Student: The target is a BON domain-containing protein from a Burkholderiales bacterium, possibly just one domain of it: MNQANQLTPTPQKLREIANDIAKEAGISPGQVTIQANGNGGYTATVGGVSHSGSLKEVTDWARAEARRLAEESRSDDYGPGGM

The starting binder is a nanobody: QVQLQESGGGLVQAGGSLTLSCAVSGLTSSNYIVGWFRQAPGKEREFVAAIRWKDGDTYYTDSVKGRFTISRDNAKNTVFLQMNSLKPEDTAVYYCAAEYFYVAEPVSRADEYSYWGQGTQVTVSS

Predicted starting complex, target first:
């Protein structure tokens, strides 16, 4: 497998990934963003909270945070991530 | 949420064939790659094959090229691994996995995949 063939995602592709994360969690598409940060890393924002790292790190974080936000919006917030 | 369920494993003699299936649900777009990994006892998971949902582009580890074929049925959201000319070295638990294809870099790296099935055992006797 040659890593040189896996290009950095475009802003449009990052928006598609962010929208997919929001859709999976059941929150509004505008609540999840992912942007390249100019230093070879990425910053994800979910509901006003941000996390930076590799694309894998920020997508993992964003999925967890979006799920937590969705649970807080729908019901009692007594789960592990929403104390 | 993406969910994966493998089936089709079993016991087969060397030189035989099996087809594995992976039922996939919860894909929110065509941006996913779906792959097969395998794990023999006491070993790390190793890449077998993957298919890109959007265009059907395929990837194989060298040891299975010409023997295994990955394919999909979009109407049923199912990925198949046709395994021919099986060898005892192919004995493993086979796992189906999924991730966004821009996140799985390279597609052969198991720790880049977020969604996993439970696995199905393939045993090839000599």
């Amino acid at each position: 497998m040659n890593q040189a063939n896996q290009l950095t995602p475009t802003p449009q592709k990052l928006r598609e990934i962010a929208n997919d994360i929001a859709k999976e969690a059941g929150i509004s598409p505008g609540q999840v963003t992912i942007q390249a940060n100019g230093n070879g890393g990425y910053t994800a924002t979910v509901g006003g909270v941000s996390h930076s790292g590799s694309l894998k790190e920020v997508t993992d974080w964003a999925r967890a945070e979006a799920r937590r936000l969705a649970e807080e919006s729908r019901s009692d917030d007594y789960g592990p991530g929403g104390m | 949420q993406v969910q994966l369920q493998e089936s089709g494993g079993g016991l087969v003699q060397a030189g035989g064939s099996l087809t594995l299936s992976c039922a996939v649900s919860g894909l929110t777009s065509s941006n996913y790659i779906v792959g097969w990994f395998r794990q023999a006892p006491g070993k790390e998971r190793e890449f077998v094959a993957a298919i890109r949902w959007k265009d059907g582009d395929t990837y194989y580890t060298d040891s299975v090229k010409g023997r295994f074929t990955i394919s999909r049925d979009n109407a049923k959201n199912t990925v198949f691994l046709q395994m021919n000319s099986l060898k005892p070295e192919d004995t493993a638990v086979y796992y189906c996995a999924a991730e966004y294809f821009y996140v799985a870099e390279p597609v052969s790296r198991a720790d880049e995949y977020s969604y996993w099935g439970q696995g199905t055992q393939v045993t090839v006797s000599s």

Where do they meet?

Tutor: On a helical surface where the target's Ile17 and Ile21 lie among charged residues, including Lys13, Asp20, Glu24, Lys56, Asp60 and Arg63, and along its N-terminal loop. Numbering is sequential in each chain, with no antibody scheme. Nothing here is measured: all structures and effects on binding are computed. Each design is compared with the reference, the best one so far.

Student: In the binder's CDR3, Ser108 has no steady contact, while Ser114 hydrogen-bonds to target Lys56, Asp60 and Arg63. Will S108D+S114H let the binder engage more strongly?

Tutor: No, far less strongly, by prediction, and no reliable pose emerges. Histidine may be too bulky for serine's polar niche, though either mutation could be responsible.

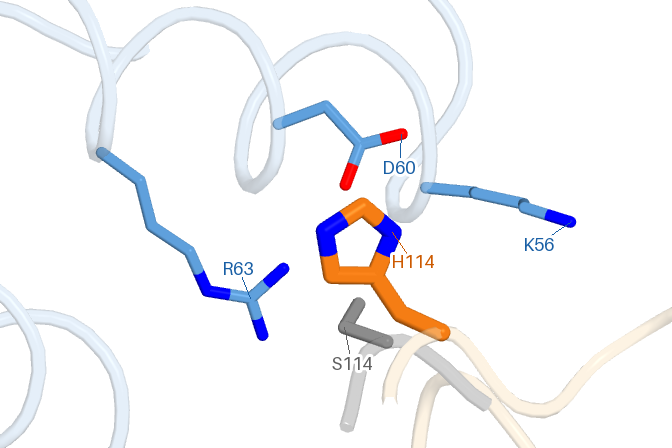
S114H by target Lys56, Asp60 and Arg63, with the old side chain gray, the new one orange and target residues blue. Each close-up shows one of several predicted models, with close polar atoms joined by dashes; the text follows the consensus of the predictions, so the two can differ.

Student: Compare S114R alone, replacing that same hydrogen-bonding serine, with the reference. Which binds more tightly?

Tutor: The reference, by a wide predicted margin. The variant cannot be placed with confidence. A long, positive side chain probably fits badly between target Lys56 and Arg63.

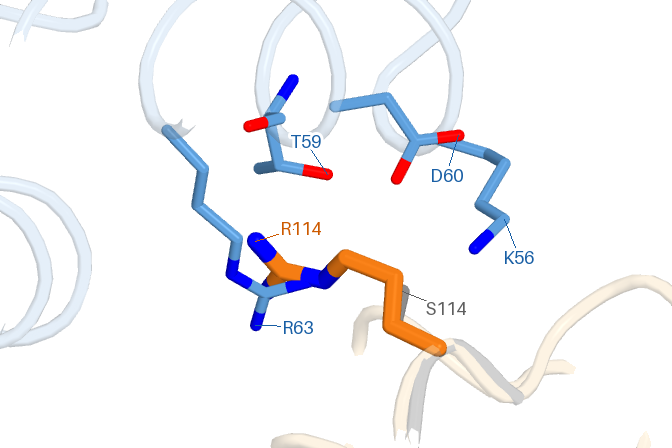
S114R overlaid on the reference pose, with target Lys56, Thr59, Asp60 and Arg63.

Student: Binder Tyr32 in CDR1 and Tyr115 in CDR3 both hydrogen-bond to target Glu24; Tyr115 also bonds to and rests against Arg63. Is binding better with Y32M+Y115V?

Tutor: No, it is predicted to be much worse, with an uncertain pose. Neither replacement has a hydroxyl, so Glu24 presumably loses two partners at once.

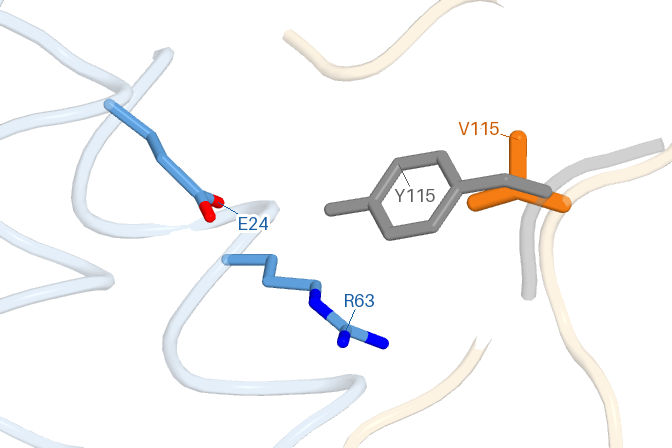
Y115V beside target Glu24 and Arg63.

Student: In CDR3, Tyr100 lies against target Ile17, Asp20, Ile21 and Arg63 and hydrogen-bonds to Glu24, while Pro106 grazes Met1. With Y100R+P106G, would the complex be more or less stable?

Tutor: Far less stable, the model says, and it settles on no pose. Arginine brings charge beside two isoleucines and Arg63, and glycine may loosen the loop; either could matter.

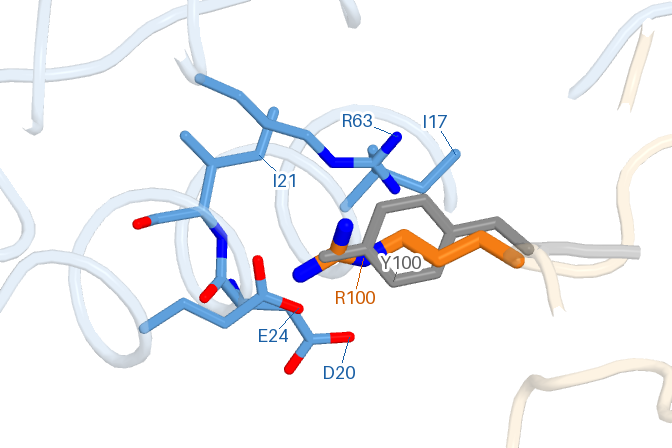
Y100R overlaid on the reference pose, with target Ile17, Asp20, Ile21, Glu24 and Arg63.

Student: Glu99 in CDR3 forms a salt bridge with target Arg63. Will E99T strengthen engagement?

Tutor: No, predicted binding falls sharply, and the placement becomes unreliable. Threonine is short and neutral, so losing the charge pair is the likely cause.

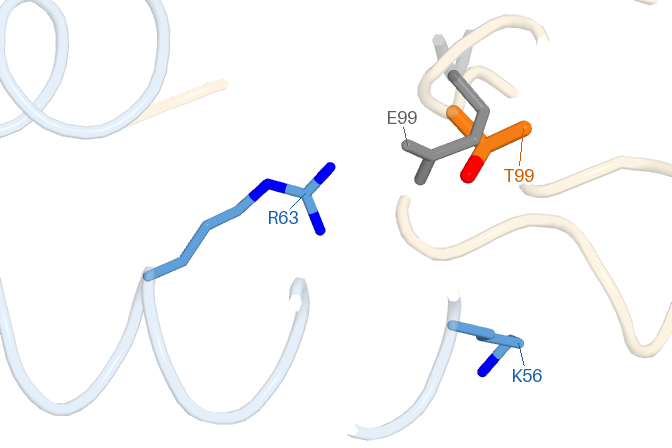
E99T near target Lys56 and Arg63.

Student: Val103 in CDR3 nestles against target Leu55 and Lys56, and Ser114 has its polar bonds to Lys56, Asp60 and Arg63. Which binds more tightly, V103L+S114N or the reference?

Tutor: The reference is expected to, by far; the variant has no convincing pose. Both side chains grow, which may crowd the helix around target Lys56.

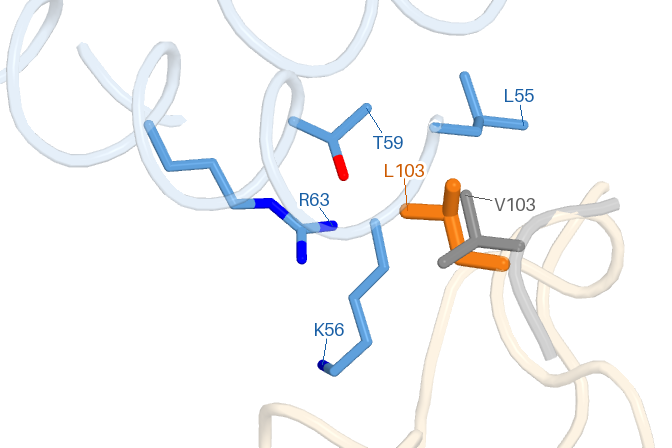
V103L among target Leu55, Lys56, Thr59 and Arg63.

Student: Does V103I+P106Q improve binding, changing that valine against target Leu55 and Lys56 and the proline that brushes Met1?

Tutor: No, the prediction is much worse, without a dependable pose. Both enlargements of Val103 fare poorly, hinting at limited room, but each comes with a second mutation.

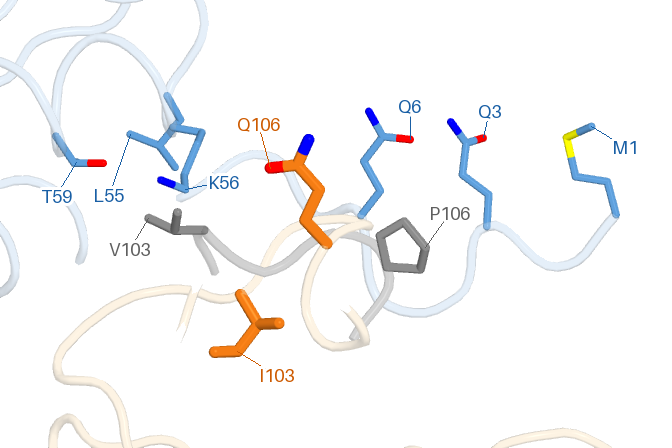
V103I and P106Q with target Met1, Gln3, Gln6, Leu55, Lys56 and Thr59.

Student: If Y32S alone went in, replacing the tyrosine bonded to target Glu24, would the complex be more or less stable?

Tutor: Much less stable, as modelled, and the pose is doubtful. Serine keeps a hydroxyl but probably cannot reach Glu24 without the ring.

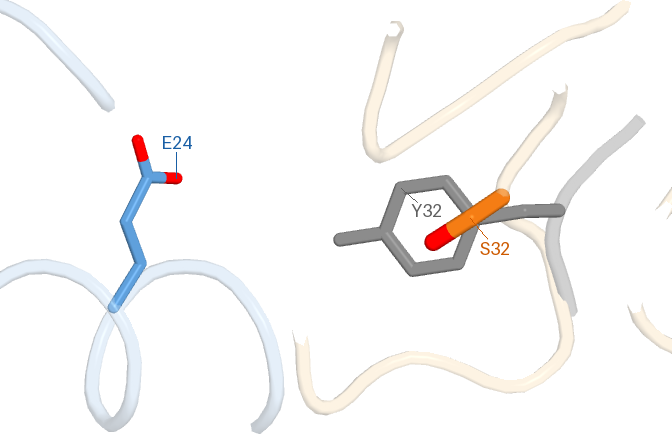
Y32S and target Glu24.

Student: Will Y32Q+E112V give stronger engagement? Besides Tyr32's bond to target Glu24, it changes Glu112 in CDR3, which just skims Lys56.

Tutor: No, far weaker by prediction, with no clear placement. Glutamine may not reproduce tyrosine's reach and rigidity, and valine removes a negative charge near target Lys56. Their effects cannot be separated.

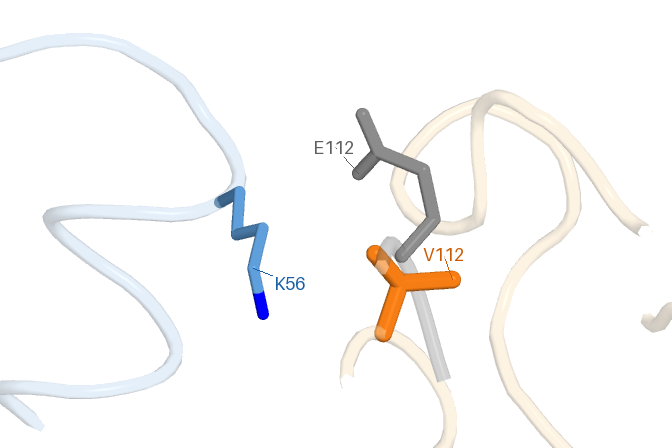
E112V near target Lys56.

Student: Tyr113 in CDR3 makes only glancing contact with target Lys56. Which binds more tightly, Y113R or the reference?

Tutor: The model strongly favors the reference and cannot confidently place the variant. So faint a contact hardly explains that. Perhaps the ring supports the loop, or Lys56 repels arginine.

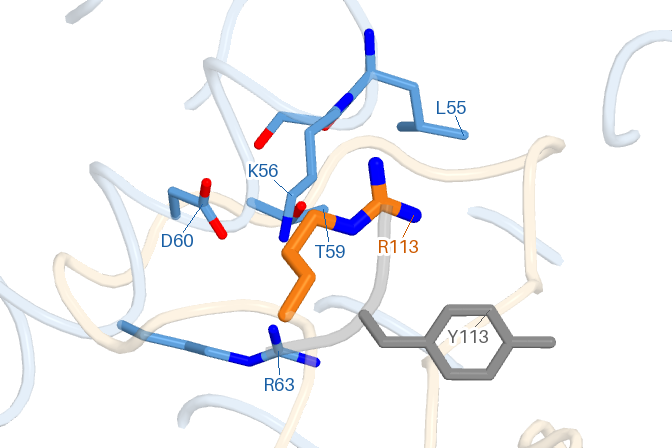
Y113R overlaid on the reference pose, with target Leu55, Lys56, Thr59, Asp60 and Arg63.

Student: Lys54 in CDR2 sits close to the likewise positive target Lys13, and Pro106 hardly reaches Met1. Is binding better with K54S+P106Y?

Tutor: Yes, it is predicted to be better, and this design becomes the reference. Ser54 has no steady contact, while Tyr106 lies along target Asn2, Gln3 and Ala4. Binder Phe101 and Tyr102 gain contact with target Leu7, and Tyr100 with Thr59, though Tyr115 stops packing against Arg63. Relieved repulsion and a broad ring against the N-terminal loop could both contribute.

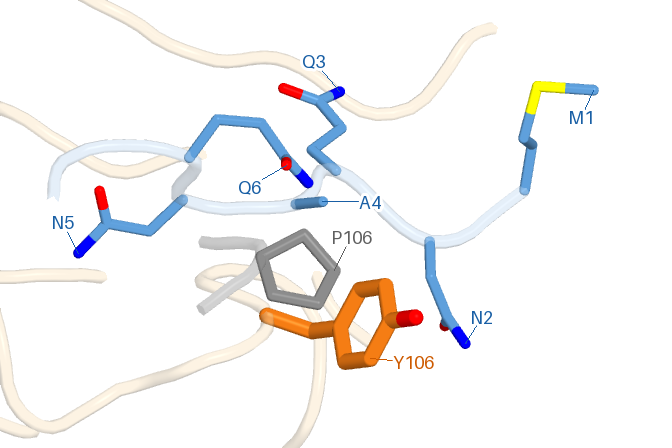
P106Y along target residues Met1 to Gln6.

Student: In this reference, Arg109 in CDR3 rests on target Asn2, and Ser114 hydrogen-bonds to Arg63. Would R109Y+S114G make the complex more or less stable?

Tutor: Far less stable, by prediction. Tyr109 keeps the Asn2 contact and adds a hydrogen bond, but Gly114 scarcely meets Arg63. Binder Tyr102 and Tyr115 gain packing on target Ile17 and Arg63, respectively, while Asn31 loses its bond to Asp20. The lost polar bonds may outweigh the gains.

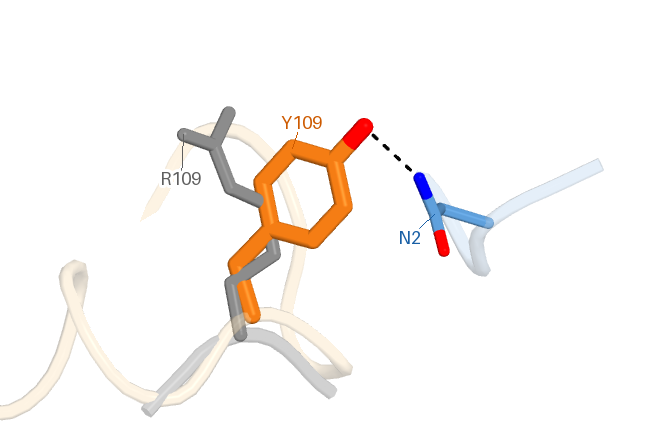
R109Y beside target Asn2.

Student: In CDR3, Ala104 bonds through its backbone to target Asn5. Ser108 now touches Asn2 and hydrogen-bonds to the backbone of Gln3. Will A104L+S108D let the binder engage more strongly?

Tutor: Yes, more strongly, the model predicts, so both mutations join the reference. Leu104 keeps the backbone bond, and Asp108 trades serine's contacts for packing against target Met1 and Gln3. Those changes don't clearly explain the gain. S108D's presence here does cast more suspicion on S114H in the first design, although the background differs.

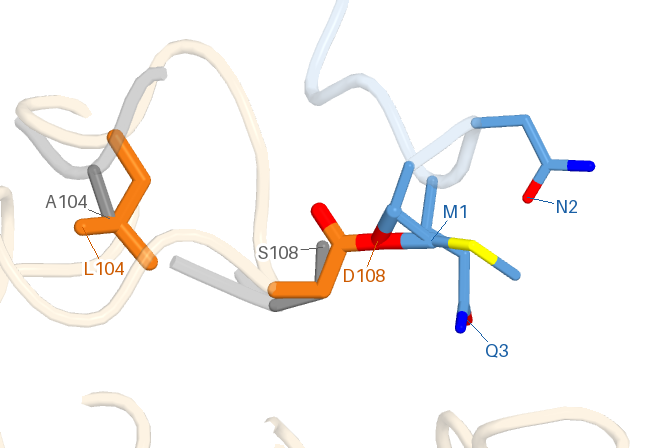
S108D and A104L with target Met1, Asn2 and Gln3.

Student: Thr28 in CDR1 hydrogen-bonds to target Asp20 and fits against Asp20 and Lys23. Which binds more tightly, T28N or the reference?

Tutor: The reference, by a large computed margin, and the variant's pose is unresolved. Asparagine can donate hydrogen bonds too, but probably misses the geometry of threonine's hydroxyl and methyl.

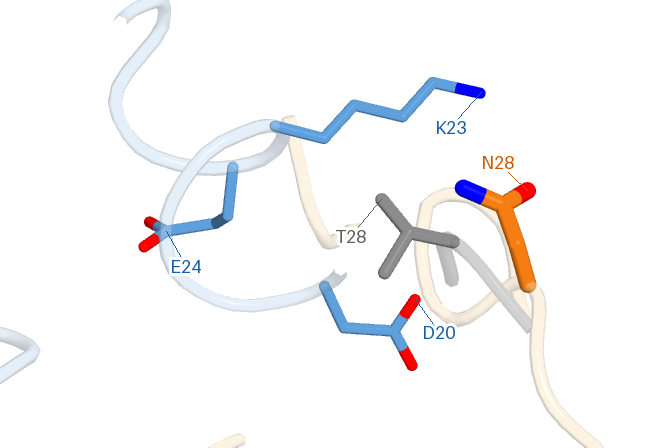
T28N near target Asp20, Lys23 and Glu24.

Student: Tyr32 still hydrogen-bonds to target Glu24. Does the binder do better with Y32K?

Tutor: No, much worse in the prediction, with no trustworthy pose. Lysine could in principle pair with glutamate, so the position seems to need tyrosine's shape as well as a donor.

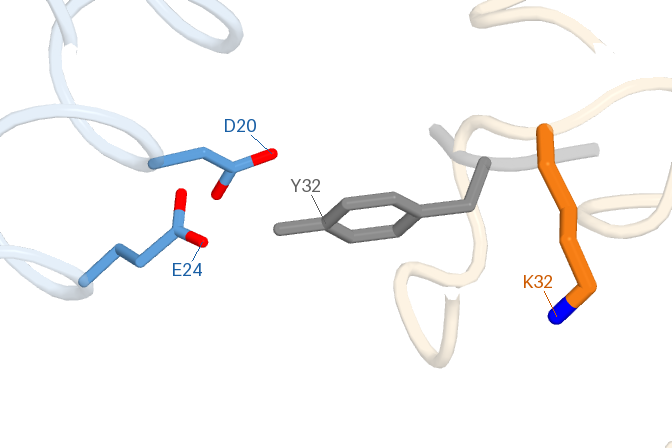
Y32K near target Asp20 and Glu24.

Student: Thr28 bonds to target Asp20 and touches Lys23, while Tyr59 in CDR2 lightly brushes Gln3. With T28D+Y59W, is the complex more or less stable?

Tutor: It is expected to be far less stable, and no firm pose appears. Aspartate would face the negative Asp20, a plausible cause, but tryptophan's share is unknown.

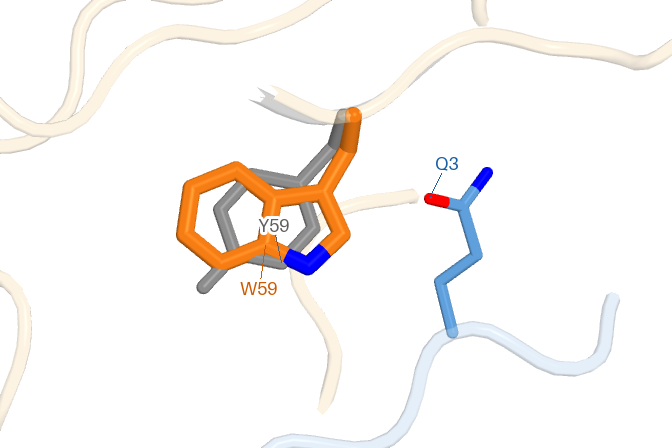
Y59W overlaid on the reference pose, beside target Gln3.

Student: Tyr100 now covers target Ile17, Asp20, Ile21, Thr59 and Arg63 and bonds to Glu24. Will Y100W strengthen engagement?

Tutor: No, predicted binding is far weaker. Trp100 keeps that packing, touches Glu24 and bonds to Asp20 instead. Elsewhere, binder Thr28 gains contact with target Glu24 and Phe47 with Asn2, and Tyr60's backbone bond moves from Gln3 to Asn2. Binder Phe101 loses both its backbone bond to Asn5 and its contact with Leu7. The larger ring may disturb the grip on the N-terminal loop.

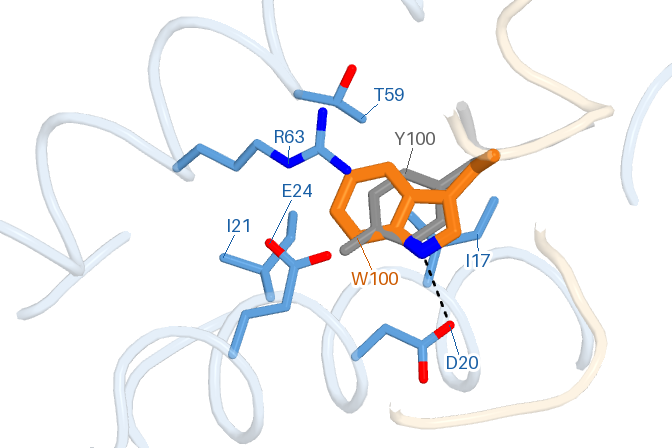
Y100W among target Ile17, Asp20, Ile21, Glu24, Thr59 and Arg63.

Student: Compare Y100L, replacing the same tyrosine with its broad packing and Glu24 bond, with the reference. Which binds more tightly?

Tutor: The Y100L variant is predicted to, and it becomes the reference. Leu100 packs only against target Asp20, but binder Tyr102 now reaches Ile17, and Val2 and Tyr115 rest on Glu24. A smaller, uncharged side chain may let its neighbors settle closer, which also fits the results with tryptophan and arginine.

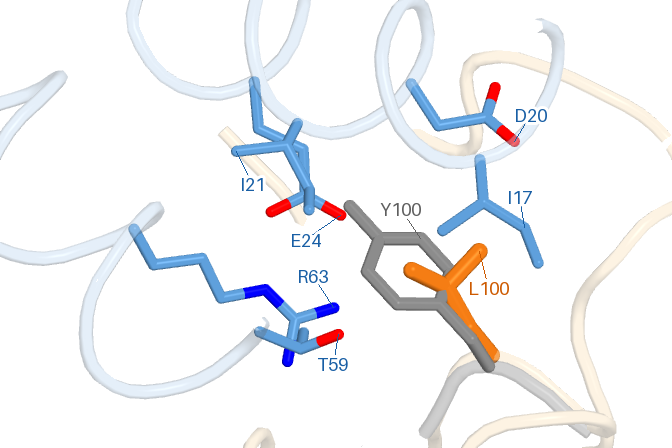
Y100L among target Ile17, Asp20, Ile21, Glu24, Thr59 and Arg63.

Student: Tyr32 bonds to target Glu24. Phe101 in CDR3 lies against Asn5 and Leu7, with a backbone bond to Asn5. Is binding better with Y32P+F101V?

Tutor: No, the modelled result is much worse, and the pose is uncertain. Proline cannot donate to Glu24, and valine offers Leu7 less surface; either might be enough.

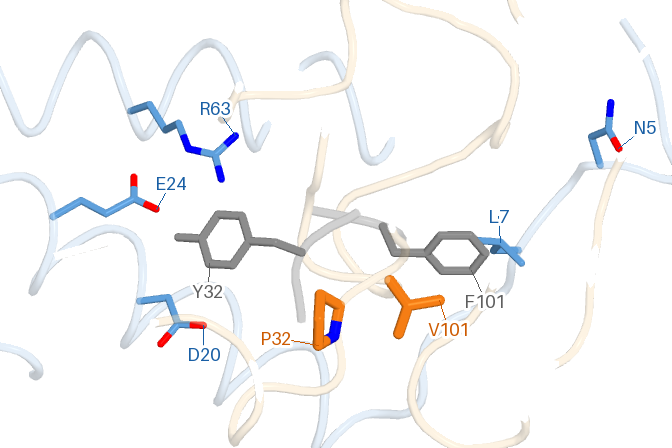
F101V and Y32P with target Asn5, Leu7, Asp20, Glu24 and Arg63.

Student: Which design is best overall?

Tutor: The one carrying K54S+Y100L+A104L+P106Y+S108D, predicted to bind far better than the start, with a confidently modelled interface: QVQLQESGGGLVQAGGSLTLSCAVSGLTSSNYIVGWFRQAPGKEREFVAAIRWSDGDTYYTDSVKGRFTISRDNAKNTVFLQMNSLKPEDTAVYYCAAELFYVLEYVDRADEYSYWGQGTQVTVSS

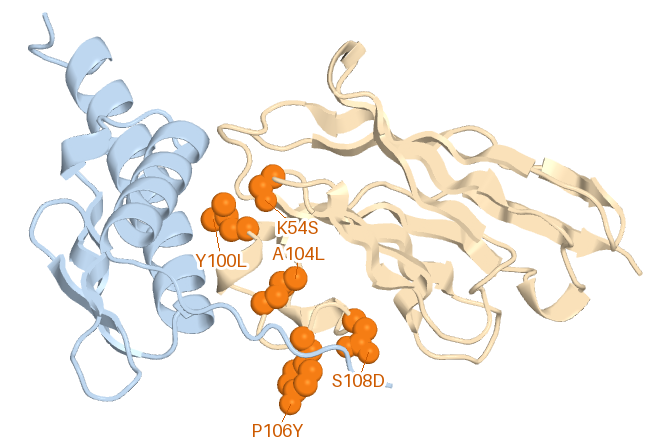
The final complex, with the target pale blue, the binder pale orange and side chains that differ from the start as orange spheres.

Student: What does this target want from a binder?

Tutor: On the helices, the predictions favor precisely placed polar groups. Binder Thr28, Ser29 and Asn31 bond to target Asp20, and Asn31 also to Lys13 and Glu16. Tyr32 and Tyr115 hold target Glu24, while the acidic Glu99, the small Ser114 and Tyr115 meet Arg63. Binder position 100 does best with a medium-sized hydrophobic residue, and Val103 may have little room to grow.

Along the target's N-terminal loop, they favor backbone bonds to Gln3 and Asn5, supported by aromatic side chains at binder positions 101, 102 and 106. Ser54, Tyr106, Leu104 and Asp108 arrive in pairs, so their individual value is unproven.

They argue against replacing binder Thr28, Tyr32, Glu99 or Ser114, against tryptophan at 100, and against arginine at 113 or 114, near the target's Lys56 and Arg63. Extra contacts at one position seem worth little if they cost the neighbors theirs.